A nanobody against an AraC-family multidrug resistance activator

The starting design is a 126-residue nanobody with no well-defined predicted position on its target, an AraC-family transcriptional activator of multidrug resistance from Enterobacterales. All structures and effects of edits described here are computed, not measured.

Target sequence: MSDKFGEAVINDLKMWIERNLHMKLNINDVAAHSGYSKFYIQRLFRKVTGESIARHIRERKLEHARRDLESSNLSVLEIAHKYGFDTQQLFTRVFKKRFSIPPASYRQCHLKDIL

Starting design: QVQLQESGGGLVQAGGSLRLSCAASGNTDNIYRMGWYRQAPGKERELVASIAAGGRTKYADSVKGRFTISRDNAKNTVYLQMNSLKPEDTAVYYCAAVQYLDGSSSSNVVNYNIYWGQGTQVTVSS

This is the structural model for those sequences.
Amino acid sequence: MSDKFGEAVINDLKMWIERNLHMKLNINDVAAHSGYSKFYIQRLFRKVTGESIARHIRERKLEHARRDLESSNLSVLEIAHKYGFDTQQLFTRVFKKRFSIPPASYRQCHLKDIL
Amino acid sequence: QVQLQESGGGLVQAGGSLRLSCAASGNTDNIYRMGWYRQAPGKERELVASIAAGGRTKYADSVKGRFTISRDNAKNTVYLQMNSLKPEDTAVYYCAAVQYLDGSSSSNVVNYNIYWGQGTQVTVSS
């Protein structure tokens, strides 16, 4: 039964994260929202989801950034700032690591419908 | 530089299923999209399904709901699960991979290579 309670807590946290991807969202922000210590919420999150809170947040930000590259005229710099990355250089590096292509090139491939 | 090996084709009755595999080898760095094309006799090669390194998929309208593309990131292998096959699905199926070529200057021009497999025959009998 504690597993169902823990799942409900984590599902609520994931929804809150989705609504707040524009923020820098460090572990202190997450813990403050949850009402739990940062050590407890991190362990619970990993137990329920199989991944860290930090990795989850990064993945969600990158997926939304990918959508913005496809559907908007925002510059790469504007997208990096929109999702709380400190620099465009950091965003570009993280994006390329995840998607195997830099953000600007991703947008061009999408516009040209390359495969 | 990139070698693509397809497998899993064959003859199947209408309503049946097949699973195609495509393994990439060689210099597989920066492969950002892999997929399947097909070509029936007398027709142009057409996209069937593709999957990006991040997992996003794209399907031809004619196969949506019946075909599923997936990727094993660790093996550089993509799979096409083909269910509810129809005679119209009869074709040679080609694996393709798109490799981003790292341009050190931040160019607006996309540099890429496209690699093709040798093709595998899928025949669906009524």

Residues are numbered sequentially along each chain, without an antibody numbering scheme.

1. The first mutant carries D102E, which lengthens an acidic side chain in the binder's CDR3 loop. Asp102 has no assignable partner. The model estimates that binding hardly changes, and the starting design is retained. Glu102 forms a salt bridge with target Lys96, apparently too little to secure the complex.

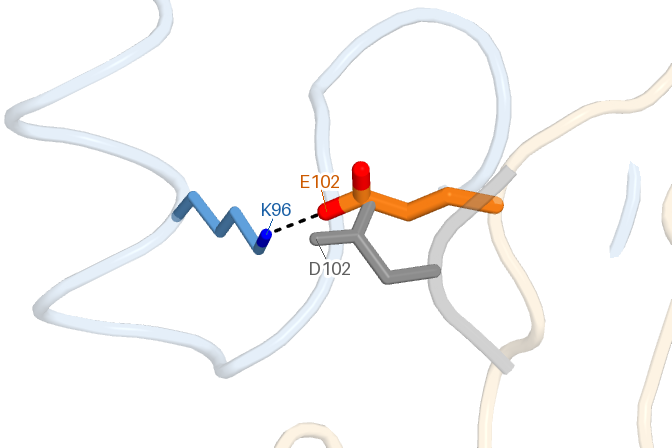
D102E beside target Lys96, with the old side chain in gray, the new one in orange and the target in blue. Each close-up shows one of several predicted models, with close polar atoms joined by dashes; the text follows the consensus of the predictions, so the two can differ.

2. N30G/D102E repeats that edit and removes the side chain of Asn30 in CDR1, whose partners are also unknown. This mutant is predicted to bind about as strongly as the starting design and is set aside. Its placement is uncertain, so neither new residue has a readable role.

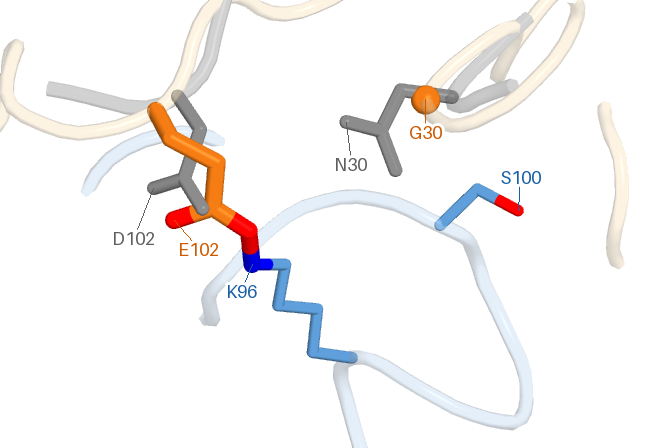
N30G/D102E with target Lys96 and Ser100.

3. Y100Q exchanges a CDR3 aromatic ring, which has no defined contacts, for a flexible amide. Judged against the starting design, the modelled hold is looser, and the edit is dropped. No reliable binding geometry emerges, though the loss of a broad packing surface is a possible cause.

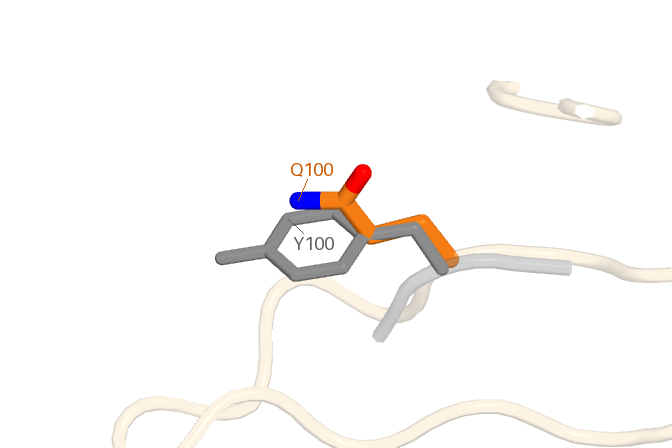
Y100Q, with the old binder overlaid on the new pose and no target residue near enough to draw.

4. G54D/A96M adds a charge in CDR2 and bulk at the base of CDR3, at positions without established partners. With both edits present, the hold is expected to loosen, so neither is kept. The complex remains ill-defined, and no contact explains the loss.

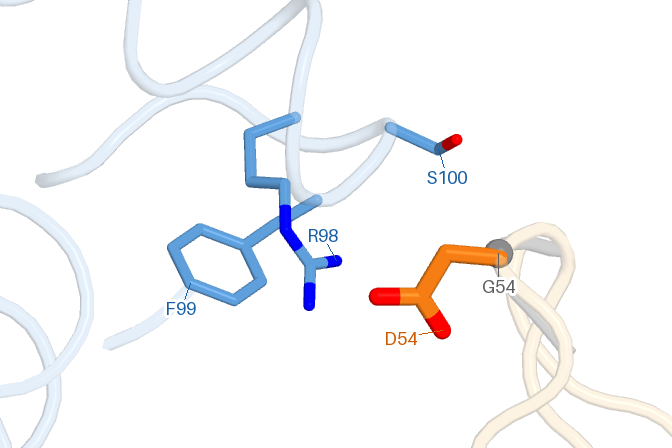
G54D with target Arg98, Phe99 and Ser100, the old binder overlaid on the new pose.

5. D102M replaces the binder's Asp102, still without a settled partner, with an uncharged, hydrophobic side chain. If it were made, binding would be compromised, according to the prediction, and it is discarded. Met102 cannot be placed reliably, but the contrast with glutamate suggests that negative charge is useful here.

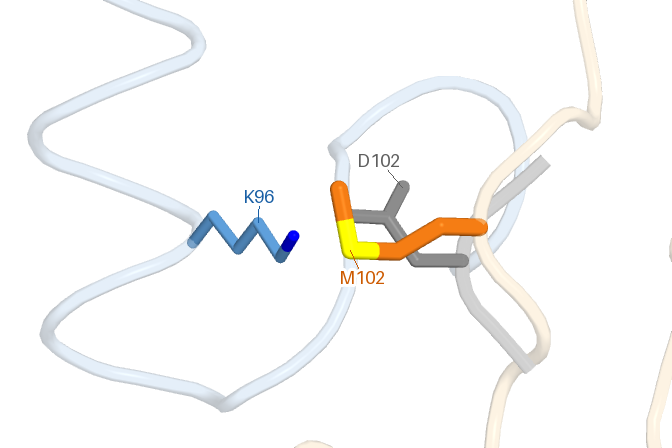
D102M beside target Lys96.

6. Y32S/R33Y removes a ring from one CDR1 position and puts a ring in place of the neighboring charge. Neither original residue has defined contacts. The model estimates diminished binding, and the pair is dropped. The binder's position stays uncertain, and the loss cannot be assigned to either edit.

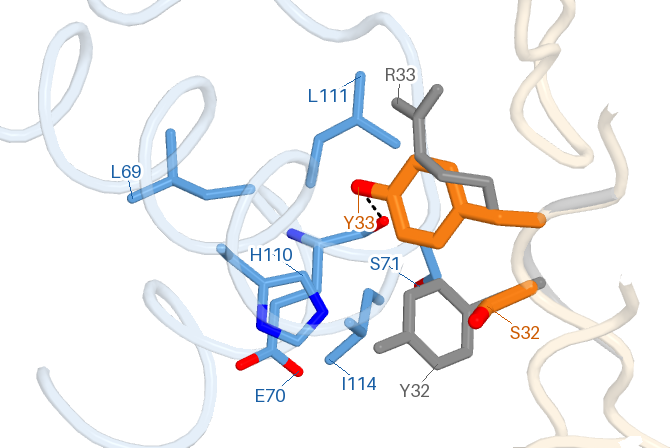
Y32S/R33Y with target Leu69, Glu70, Ser71, His110, Leu111 and Ile114, the old binder overlaid on the new pose.

7. I31L/V110S reshapes a hydrophobic side chain in CDR1 and makes one in CDR3 polar, again with no known contacts beforehand. The mutant is predicted to bind less strongly than the starting design and is not kept. Lost hydrophobic surface might matter, but there is no dependable structure to confirm it.

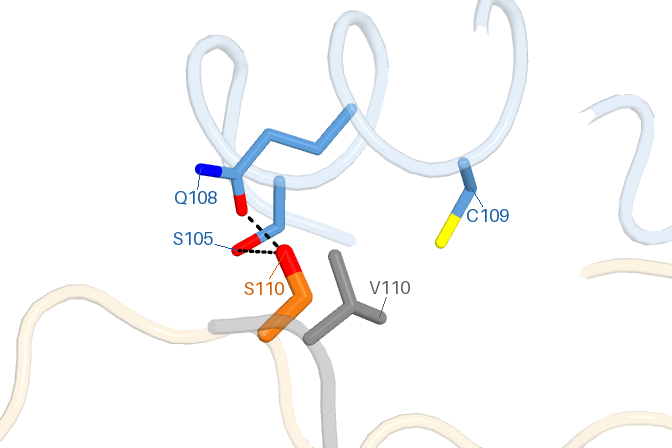
V110S with target Ser105, Gln108 and Cys109.

8. Y100F takes the hydroxyl off the binder's Tyr100, whose partners remain undetermined. Against the starting design, the computed hold is neither clearly firmer nor looser, so tyrosine stays. The placement is still unclear, although comparison with glutamine suggests that the ring matters more than the hydroxyl.

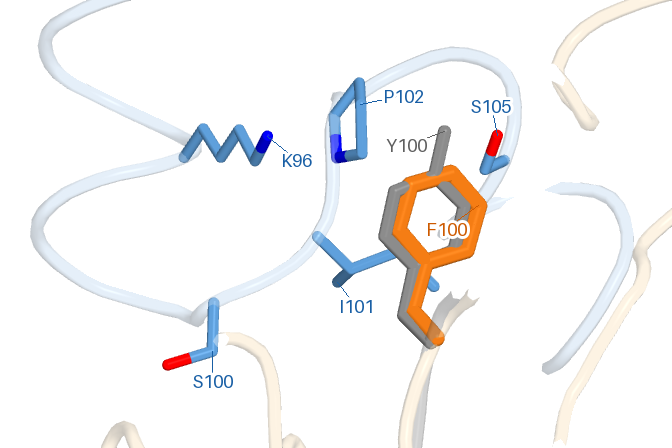
Y100F with target Lys96, Ser100, Ile101, Pro102 and Ser105.

9. Y32F makes the same change in CDR1, where Tyr32 likewise has no assigned partner. With this edit present, the hold is predicted to tighten greatly, and the mutant becomes the best design so far. The binder now takes a defined position, with Phe32 against target Ser100, Ile101 and Cys109. This largely nonpolar patch probably suits a bare ring, whereas a hydroxyl might be buried without a hydrogen-bonding partner.

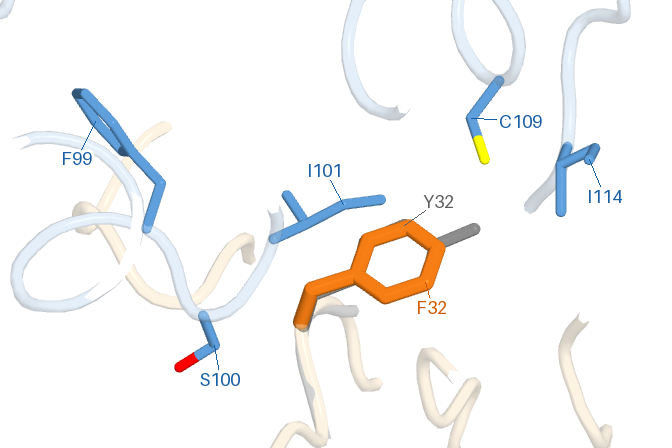
Y32F with target Phe99, Ser100, Ile101, Cys109 and Ile114.

10. F32I substitutes a branched aliphatic side chain for the ring lying on target Ser100, Ile101 and Cys109. Binding would be expected to suffer if it were made, so Phe32 stays. Ile32 still meets Ser100 and Ile101 but trades Cys109 for target Leu115, while binder Tyr100 gains a hydrogen bond to target Ser105. Hydrophobicity alone seems insufficient, and the ring's size and flatness probably count.

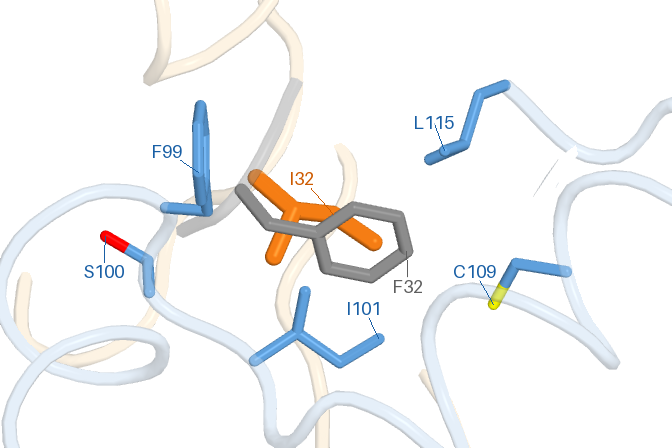
F32I with target Phe99, Ser100, Ile101, Cys109 and Leu115.

11. R33I removes the charge of CDR1 Arg33, which rests against target Leu115. The model estimates little change in binding, and arginine is retained. Ile33 also touches Leu115, though the binder's framework Tyr37 no longer does. Isoleucine can apparently stand in for the hydrocarbon part of arginine.

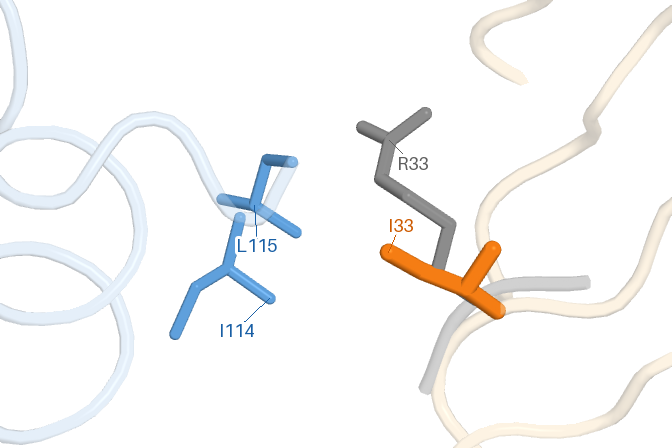
R33I with target Ile114 and Leu115.

12. V98A/D102E alters CDR3, where Val98 touches target Leu115 and Asp102 forms a salt bridge with target Lys96. The mutant is predicted to bind more strongly than the best design so far, and both edits are carried forward. Ala98 and Glu102 preserve those interactions. Binder Asn30 gains a hydrogen bond to Lys96, and binder Arg33 and Ser50 gain hydrogen bonds to the Leu115 backbone. Alanine may let Leu115 settle closer, and glutamate may reach Lys96 more comfortably. D102E was tested alone only before Phe32 was present, so neither edit can take the credit.

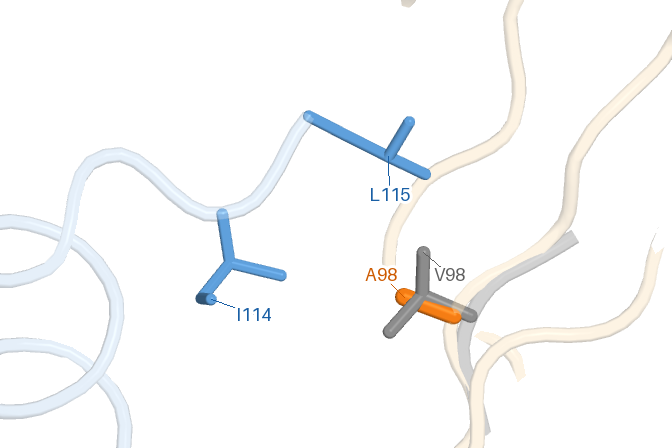
V98A with target Ile114 and Leu115.

13. A52G removes a methyl group from CDR2 Ala52, which makes no lasting contact with the target. Judged against the best design so far, the modelled hold is firmer, and the edit is kept. Gly52 has no stable partner either, but binder Ala96 now meets target Leu115. The benefit is presumably indirect, through extra room or backbone freedom.

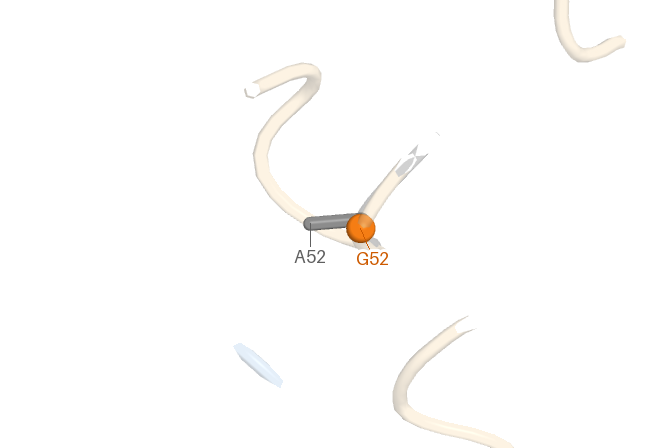
A52G, with no target residue near enough to draw.

14. N30Q/E102H changes binder residues that engage target Lys96, Asn30 by a hydrogen bond and Glu102 by a salt bridge. With these edits, the hold is expected to stay about level, and they are not adopted. The binder shifts. His102 has no persistent partner, while Gln30 hydrogen-bonds to the target Ser100 backbone and takes over from Phe32 against Ser100 and Ile101. Binder Asp29 also bonds to Ser100, and binder Ala53 leaves target Phe99 for Arg66. The new interactions plausibly offset those lost.

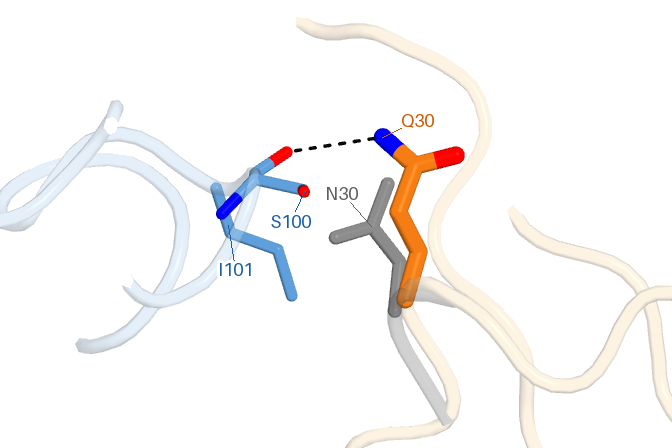
N30Q with target Ser100 and Ile101, the old binder overlaid on the new pose.

15. S107F puts a large ring in place of CDR3 Ser107, which has no regular contact with the target. If it were made, predicted binding would be impaired, so serine stays. Phe107 finds no partner, and the binder moves. Its Phe32 leaves target Ser100 and Ile101 and meets His110, its Ser50 loses packing with target Leu115, and its Ala53 and Gly54 backbones hydrogen-bond to target Glu70. The displaced packing may explain the loss, but the contacts do not show why the binder moves.

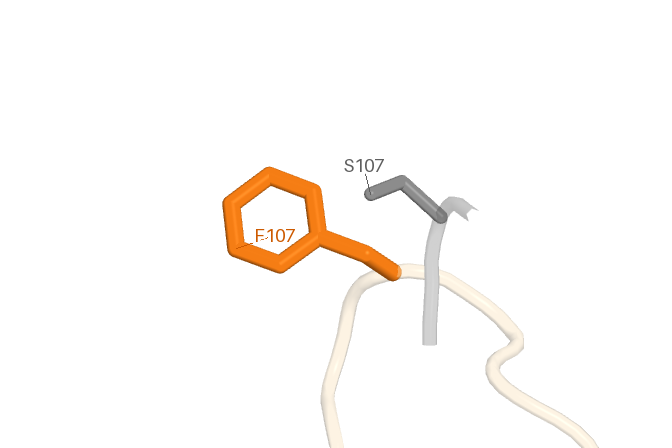
S107F, with the old binder overlaid on the new pose and no target residue near enough to draw.

16. F32I is tried again, now that the binder's ring touches target Ile114 as well as Ser100, Ile101 and Cys109. The model estimates sharply diminished binding, and Phe32 is retained. Ile32 reaches target Leu115 but misses Cys109 and Ile114. Binder Ser50 and Ala96 lose their packing against Leu115, as does binder Arg56 against target Arg66, although Glu102 adds packing against target Lys96. The ring appears to help seat the surrounding interface.

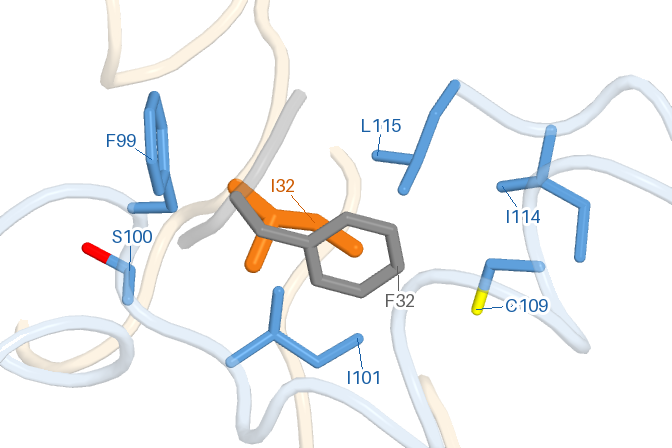
F32I with target Phe99, Ser100, Ile101, Cys109, Ile114 and Leu115.

The best design overall is Y32F/A52G/V98A/D102E. It is predicted to bind far better than the starting design, with moderate confidence in the modelled interface.

Final design: QVQLQESGGGLVQAGGSLRLSCAASGNTDNIFRMGWYRQAPGKERELVASIGAGGRTKYADSVKGRFTISRDNAKNTVYLQMNSLKPEDTAVYYCAAAQYLEGSSSSNVVNYNIYWGQGTQVTVSS

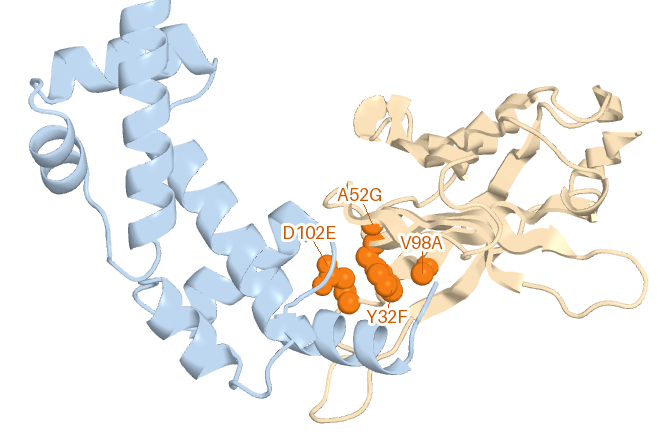
The final complex, with the target in pale blue, the binder in pale orange and the side chains that differ from the start as orange spheres.

Above all, the predictions favor phenylalanine at binder position 32, covering target Ser100, Ile101, Cys109 and Ile114. They also favor enclosing the target's terminal Leu115 with binder Arg33, Tyr37, Ser50 and Ala96, while Arg33, Ser50 and Lys58 hydrogen-bond to its backbone. Small residues suit this arrangement: glycine at binder position 52 and, less certainly, alanine at 98. An aromatic ring seems preferred at binder position 100, against target Lys96, Ile101, Pro102 and Ser105.

Complementary charges surround this packing. Binder Glu102 pairs with target Lys96, and the untested binder residues Arg56 and Lys58 pair with target Glu70 and Asp113, respectively. In the binder, the predictions argue against tyrosine or isoleucine at 32, glutamine at 100, methionine at 102 and phenylalanine at 107. They also disfavor G54D/A96M, Y32S/R33Y and I31L/V110S, each judged only as a pair.